Antibody variants against a Pseudomonas DUF3717 protein

The target is a DUF3717 domain-containing protein from Pseudomonas. The site the antibody faces is mostly helical, with adjoining loops, and mixes nonpolar side chains with charged ones.

Target sequence: MTATVTVSIISRADLQDALVRCCDQHPASGNGHCLHPDAALMADLFGLMLHFRKDSTATADINPAIIAAFERWNKAE

Starting antibody Fv, heavy-chain and light-chain variable domains: VH: QVQLVQSGAEVKKPGASVKVSCKASGYTFADYFIQWVRQAPGQGLEWMGYIPPKFGNTKYNEKFRGKATMTSDTSASTAYMELSSLRSDDTAVYYCARFSVDDVGMDYWGQGTTVTVSS VL: DIVMTQSPSTLSASVGDRVTITCKASQDIDDYLAWYQQKPGKAPKLLISDASTLQSGVPSRFSGSGSGTEFTLTISSLQPDDFATYFCQQNYELPPTFGQGTKLEIK

Predicted complex (target, then binder):
Amino acid sequence: MTATVTVSIISRADLQDALVRCCDQHPASGNGHCLHPDAALMADLFGLMLHFRKDSTATADINPAIIAAFERWNKAE
Amino acid sequence: QVQLVQSGAEVKKPGASVKVSCKASGYTFADYFIQWVRQAPGQGLEWMGYIPPKFGNTKYNEKFRGKATMTSDTSASTAYMELSSLRSDDTAVYYCARFSVDDVGMDYWGQGTTVTVSS
Amino acid sequence: DIVMTQSPSTLSASVGDRVTITCKASQDIDDYLAWYQQKPGKAPKLLISDASTLQSGVPSRFSGSGSGTEFTLTISSLQPDDFATYFCQQNYELPPTFGQGTKLEIK
């Protein structure tokens, strides 16, 4: 049984790694804008963090669906 | 070197739509955000949204959600913005710009596309 | 939305003058502020990022300072080429917002 870790902070580096893992299993189609649903959720947050130079963000401020997508792909090796 | 060239001026009637193009050259298109900025006659600048590099969803200023649709064609190094259900207050100059995360700013701009909506 | 308020709205000055334009943010934006120059009929041009970092190719007579809620753009010795409208922009949170602009007129 794997314990579920509830994260209080998401780092941009961890989010990028999770996004890459999702896209590796579920490659984007078209111009890279037809993403798996989990990848689309994570990419929305990643784009904001990149644009505003946020290295991390508190999960209390984030759409729970994005957190759930991140947790599904975080540390999935 | 870096250059953004936009499509030409448009004159439209209310209710029509318009699609503005923004062709980039001189850099790797997929590595930078493309942003759209509006300037109504005699007015300041308004950020409309961005198309992120590689991965990511287009993000809109909520003021323009439903009005603007931003897309890109990476193989053609071209971004597009479509404005729907045009009204006279959509009359403005529309700019595309490359956003540099390293410089934290829109470091290269297109020349602007004037969209005029008149009865 | 973060409101950016510039002052003055219009500034008249002579070649050689030192001019200062102020931008105030409605909340603390750290140093996430850019300055743009726009000449009539042209796209804006990025002058300064991160409140004080001068962009490549911008004359050294331009400088920026400030953090938090109050920022300044200074032109140390005004040249004829500096006639333009100047905008500040915050890039601290969504949506990025611009000041209303300062029109610099050369006497």

Residues are numbered sequentially along each chain, not by an antibody convention. All structures and binding outcomes here are computational estimates, and none has been measured.

The site centres on the target's helical stretch from Ala43 to Phe52, followed by Arg53 and Lys54 in a loop, with Leu19 and Cys23 nearby. Each variant is made from and compared with the current lead, which at first is the starting design.

Heavy-chain F33E, in CDR-H1, is predicted to be harmful. Phe33 rests against target Leu50 and His51, whereas the glutamate variant cannot be placed reliably on the target. A likely reason is that a charged group is costly to bury and cannot replace the ring's nonpolar surface. Phe33 stays.

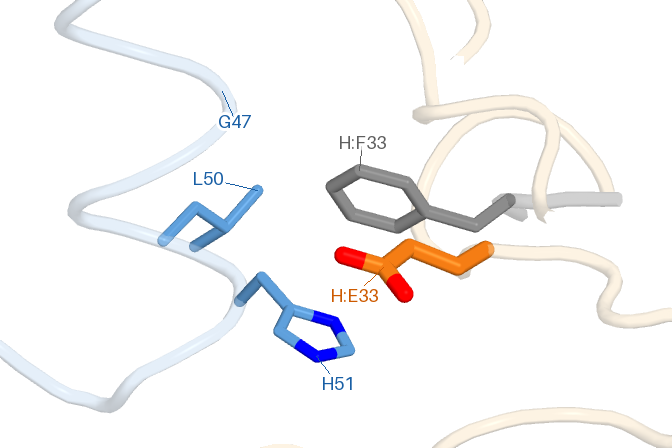
Heavy-chain F33E beside target Gly47, Leu50 and His51, with the old side chain in gray, the new one in orange and target residues in blue. Dashes in these pictures mark polar contacts in a single prediction; the description keeps to bonds found in a majority of the models.

Heavy-chain F33Y and V104L together are predicted to be very harmful. Before the edits, Phe33 meets target Leu50 and His51, and Val104 in CDR-H3 lies against target Arg53; afterwards there is no dependable model of the complex. The added hydroxyl or the longer leucine may crowd the interface, but their effects cannot be separated. Neither edit is kept.

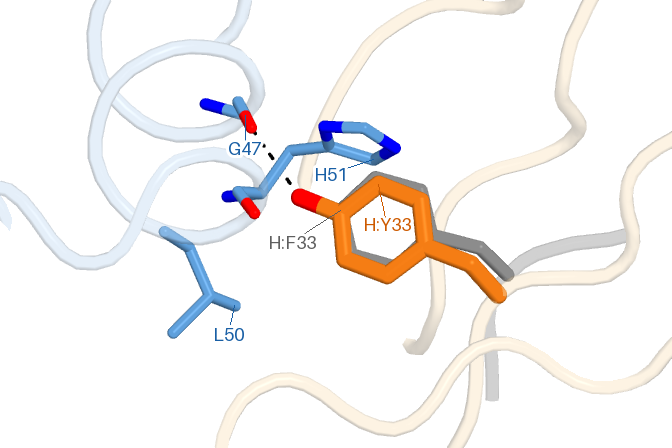
Heavy-chain F33Y with target Gly47, Leu50 and His51.

In CDR-H2, heavy-chain I51L is predicted to be harmless. Neither isoleucine nor leucine makes lasting contact with the target, which probably explains the tolerance. Elsewhere, heavy-chain Gln35 gains packing against target His51 and light-chain Tyr92 gains a backbone hydrogen bond to target Lys54, while heavy-chain Phe55 leaves target Leu19. With no net benefit, Ile51 remains.

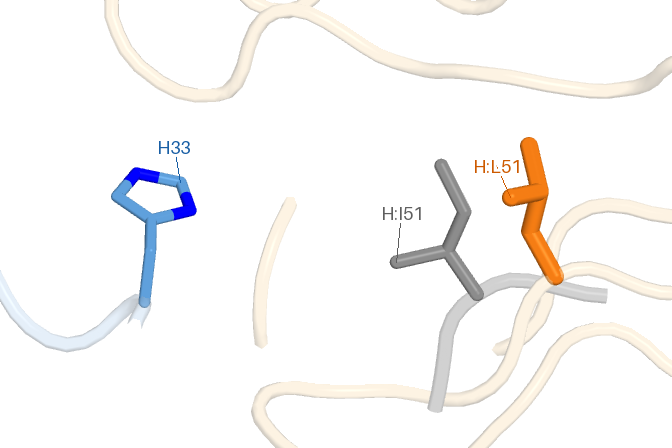
Heavy-chain I51L with target His33.

Heavy-chain V104S is predicted to be helpful and becomes the current lead. Valine leans on target Arg53, while the smaller serine only grazes it. Heavy-chain Asp102 now makes a backbone hydrogen bond to that arginine, although light-chain Asn91 loses its bond to the backbone of target His51. A small polar residue may let CDR-H3 settle better around the charged arginine, so less contact at one position can accompany a better overall fit.

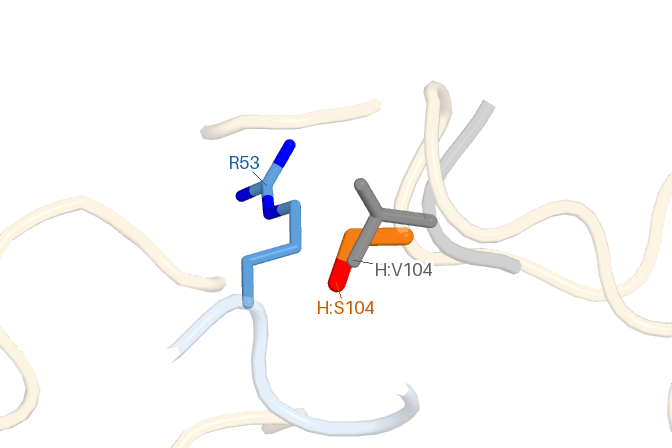
Heavy-chain V104S with target Arg53.

The prediction for heavy-chain F99M, also in CDR-H3, is that it is harmful. Both side chains contact target His51, but their surroundings differ. Heavy-chain Val101 loses its packing against target Leu50 and Arg53, heavy-chain Phe55 trades target Cys23 for Phe46, and heavy-chain Ser104 gains a hydrogen bond to Arg53. A rigid ring may support the loop better than flexible methionine does. Phe99 is retained.

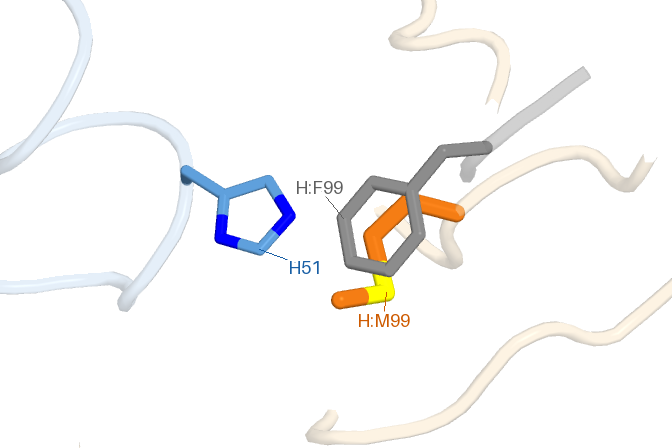
Heavy-chain F99M with target His51.

Light-chain L94I, in CDR-L3, is predicted to be harmless. Isoleucine sits against target Leu48 and Phe52 just as leucine does, suggesting that this nonpolar patch accepts either branching pattern. The current lead keeps Leu94.

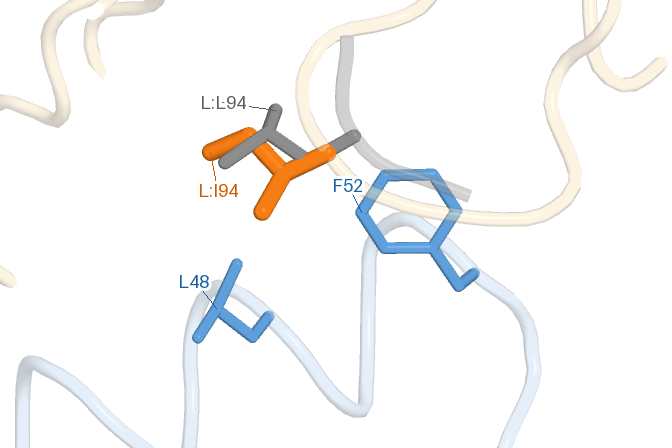
Light-chain L94I with target Leu48 and Phe52.

In CDR-H2, heavy-chain F55T is predicted to be very harmful. Phe55 reaches target Leu19 and Cys23, outside the central helical stretch, and with threonine the antibody's placement becomes uncertain. The short, partly polar side chain probably cannot cover this hydrophobic surface. The edit is dropped.

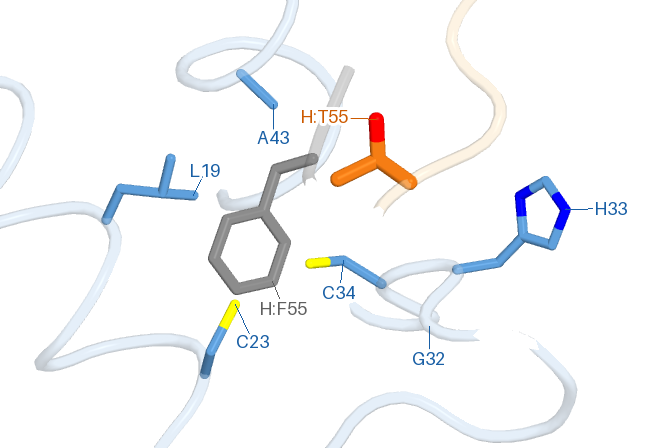
Heavy-chain F55T, laid onto the earlier design's pose, with target Leu19, Cys23, Gly32, His33, Cys34 and Ala43.

A variant pairing heavy-chain Y50R with heavy-chain D102E is predicted to be very harmful. In the current lead, Tyr50 of CDR-H2 lies against target His51, and Asp102 makes its backbone hydrogen bond to target Arg53. The variant yields no trustworthy arrangement from which to read new contacts. Replacing a ring with a positive charge is the larger chemical change, but this pair alone cannot show which edit is responsible. Both are discarded.

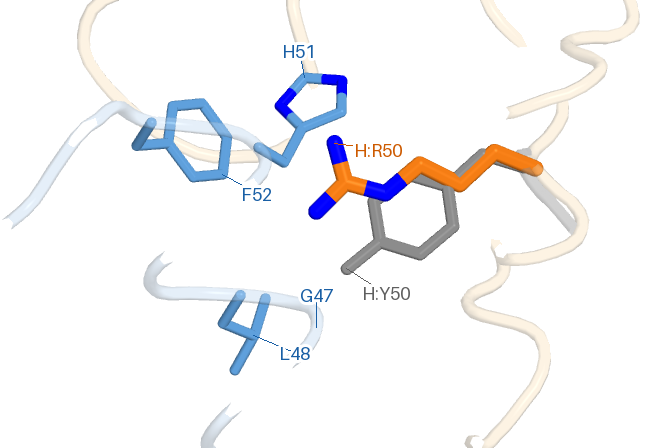
Heavy-chain Y50R, laid onto the earlier design's pose, with target Gly47, Leu48, His51 and Phe52.

Light-chain Y32D and E93W together are predicted to be helpful, and both join Ser104 of the heavy chain in the current lead. In CDR-L1, Tyr32 only brushes target Phe52 and Arg53, whereas Asp32 forms a salt bridge with Arg53. In CDR-L3, Glu93 hardly reaches target Phe52, whereas Trp93 lies against both it and target Lys54. Hydrogen bonds also appear from heavy-chain Asn57 to the backbone of target Ala40, and from the light-chain Tyr92 backbone to Lys54. Aspartate complements the arginine's charge, and a broad indole ring suits an aromatic neighbour and lysine's hydrocarbon stem. Either edit, or both, could account for the gain.

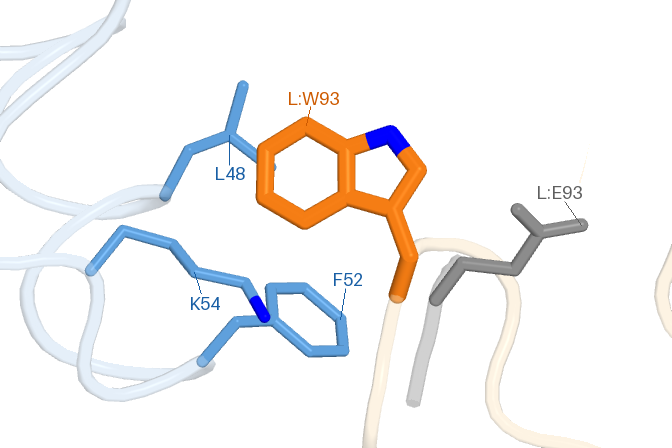
Light-chain E93W with target Leu48, Phe52 and Lys54.

Heavy-chain P52F, in CDR-H2, is predicted to be helpful and is carried forward. Proline has no persistent contact with the target, but phenylalanine reaches target Leu50. Heavy-chain Phe33 adds contact with target Gly47, and heavy-chain Asn57 moves its hydrogen bond from the backbone of target Ala40 to that of Ala43, against which it also packs. The new ring plausibly covers nonpolar surface left unused before, and removing proline may also let the loop adjust.

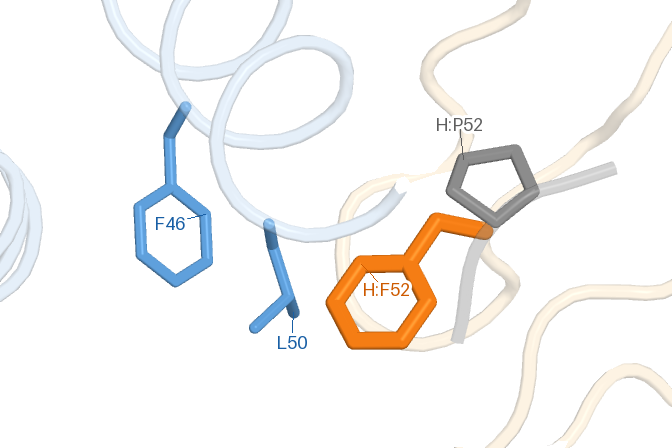
Heavy-chain P52F with target Phe46 and Leu50.

For light-chain Y92D, in CDR-L3, the predicted effect is neutral. Tyr92 makes a backbone hydrogen bond to target Lys54, while Asp92 lacks that bond and only skims target Phe52. Neither the ring nor the bond appears essential, but the edit brings no advantage and Tyr92 stays.

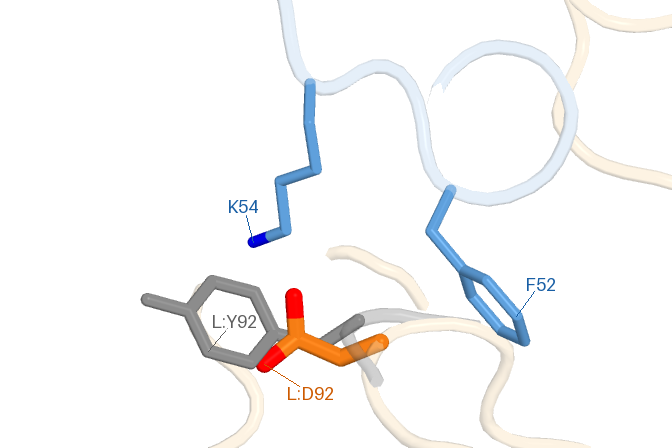
Light-chain Y92D with target Phe52 and Lys54.

Heavy-chain N57Q, which lengthens a CDR-H2 side chain by one carbon, is predicted to be harmless. Asn57 touches target Ala43 and bonds to its backbone. Gln57 spreads over target Ala43, Asp44 and Gly47 and bonds to the Asp44 backbone instead, while heavy-chain Tyr50 loses its hydrogen bond to the backbone of target Leu48. The gains and losses seem to cancel, and the current lead is unchanged.

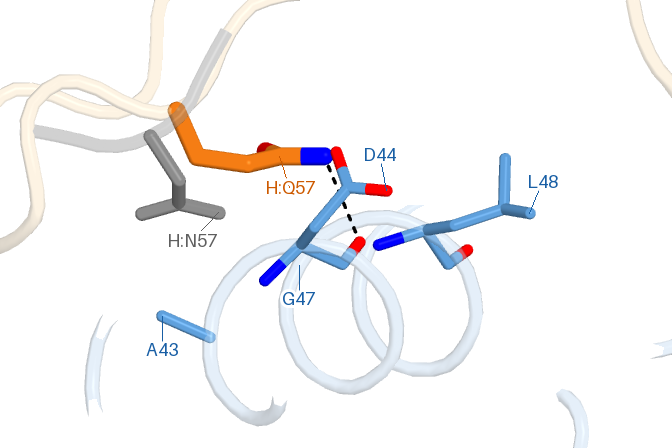
Heavy-chain N57Q with target Ala43, Asp44, Gly47 and Leu48.

In CDR-H3, heavy-chain F99Y is predicted to make little difference. Tyrosine preserves the packing against target His51, and heavy-chain Asp73 picks up a hydrogen bond to target Asn31. Set beside the methionine variant, this suggests that the aromatic ring matters and an added hydroxyl is tolerated. Phe99 remains in place.

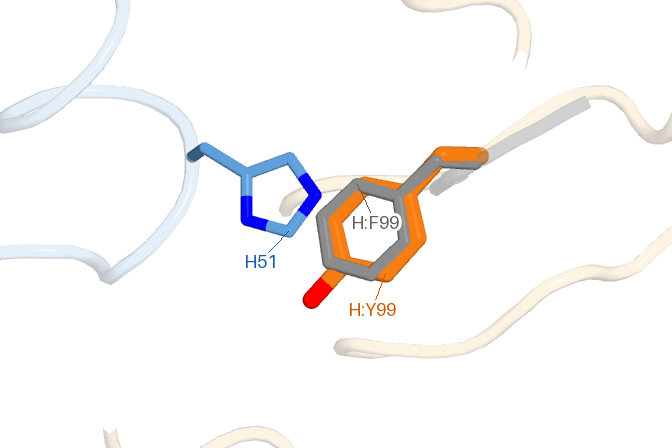
Heavy-chain F99Y with target His51.

Combining heavy-chain F33N and S104I is predicted to be very harmful. Phe33 now covers target Gly47, Leu50 and His51, and Ser104 lightly touches target Arg53; with both replaced, the complex has no reliable geometry. Asparagine gives up the aromatic surface, and isoleucine restores bulk where serine fared better than valine. Earlier variants make both suspect, though this one cannot apportion the loss. Neither edit is adopted.

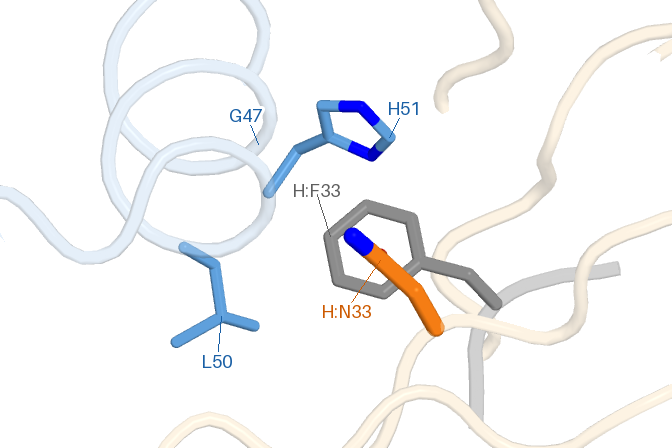
Heavy-chain F33N with target Gly47, Leu50 and His51.

Heavy-chain Y50R on its own is predicted to be very harmful. Tyr50 lies against target His51 and hydrogen-bonds to the backbone of target Leu48. Arg50 keeps the His51 packing and bonds to both His51 and the backbone of target Gly47. Light-chain Asn91 gains a hydrogen bond to His51, but heavy-chain Gln35 loses its own, and light-chain Pro96 parts from target Phe52. The new bonds probably fail to repay the cost of burying a charge and disturbing its neighbours. This edit could therefore suffice to explain the earlier result with D102E. Tyr50 stays.

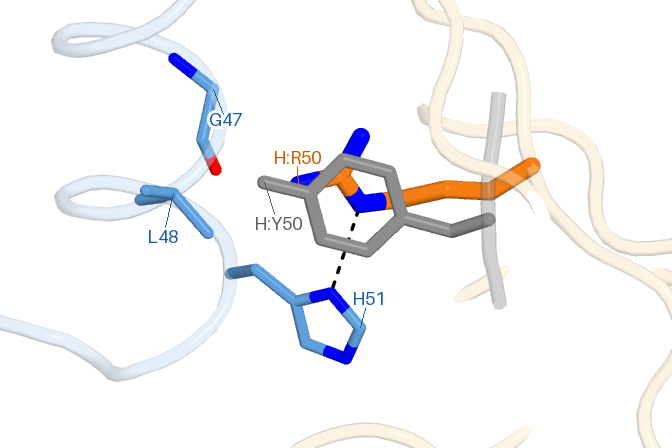
Heavy-chain Y50R with target Gly47, Leu48 and His51.

The best design overall carries heavy-chain V104S and P52F with light-chain Y32D and E93W. It is predicted to bind far better than the starting design, and its interface is modelled with confidence.

Final sequences: VH: QVQLVQSGAEVKKPGASVKVSCKASGYTFADYFIQWVRQAPGQGLEWMGYIFPKFGNTKYNEKFRGKATMTSDTSASTAYMELSSLRSDDTAVYYCARFSVDDSGMDYWGQGTTVTVSS VL: DIVMTQSPSTLSASVGDRVTITCKASQDIDDDLAWYQQKPGKAPKLLISDASTLQSGVPSRFSGSGSGTEFTLTISSLQPDDFATYFCQQNYWLPPTFGQGTKLEIK

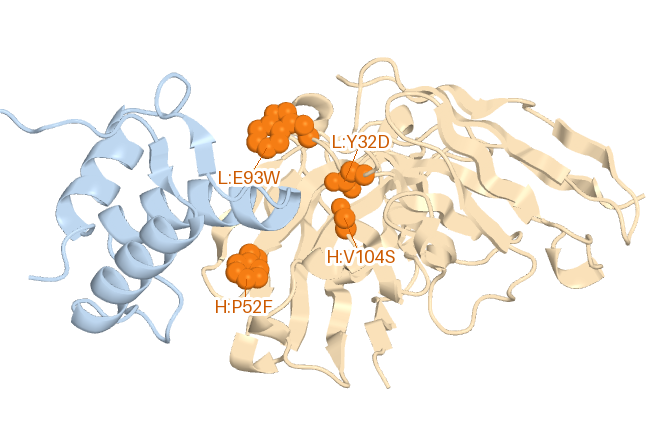
The whole final complex, with the target in pale blue, the antibody in pale orange and side chains that differ from the start as orange spheres.

Against this target, the predictions favor aromatic cover over the helical surface. Heavy-chain Phe33, Tyr50 and Phe99 surround target His51, with heavy-chain Gln35 supplying a hydrogen bond, and tyrosine serves about equally at position 99. Heavy-chain Phe52 covers target Leu50, while heavy-chain Phe55 spans target Leu19, Cys23, Ala43 and Phe46. Light-chain Trp93, Leu94 and Pro96 give target Phe52 nonpolar surroundings, with isoleucine acceptable at position 94.

At the charged parts of the site, the favored design offers opposite charges: heavy-chain Lys59 for target Asp44, and light-chain Asp32 and Asp50 for target Arg53, although the benefit of Asp32 is seen only together with Trp93. Near that arginine, heavy-chain position 104 does better with small, polar serine than with valine. Heavy-chain position 57 and light-chain position 92 allow some latitude. The predictions argue against giving up the rings at heavy-chain positions 33, 50, 55 and 99, and against putting glutamate at 33 or arginine at 50 beside target His51, even when the new side chain offers extra hydrogen bonds.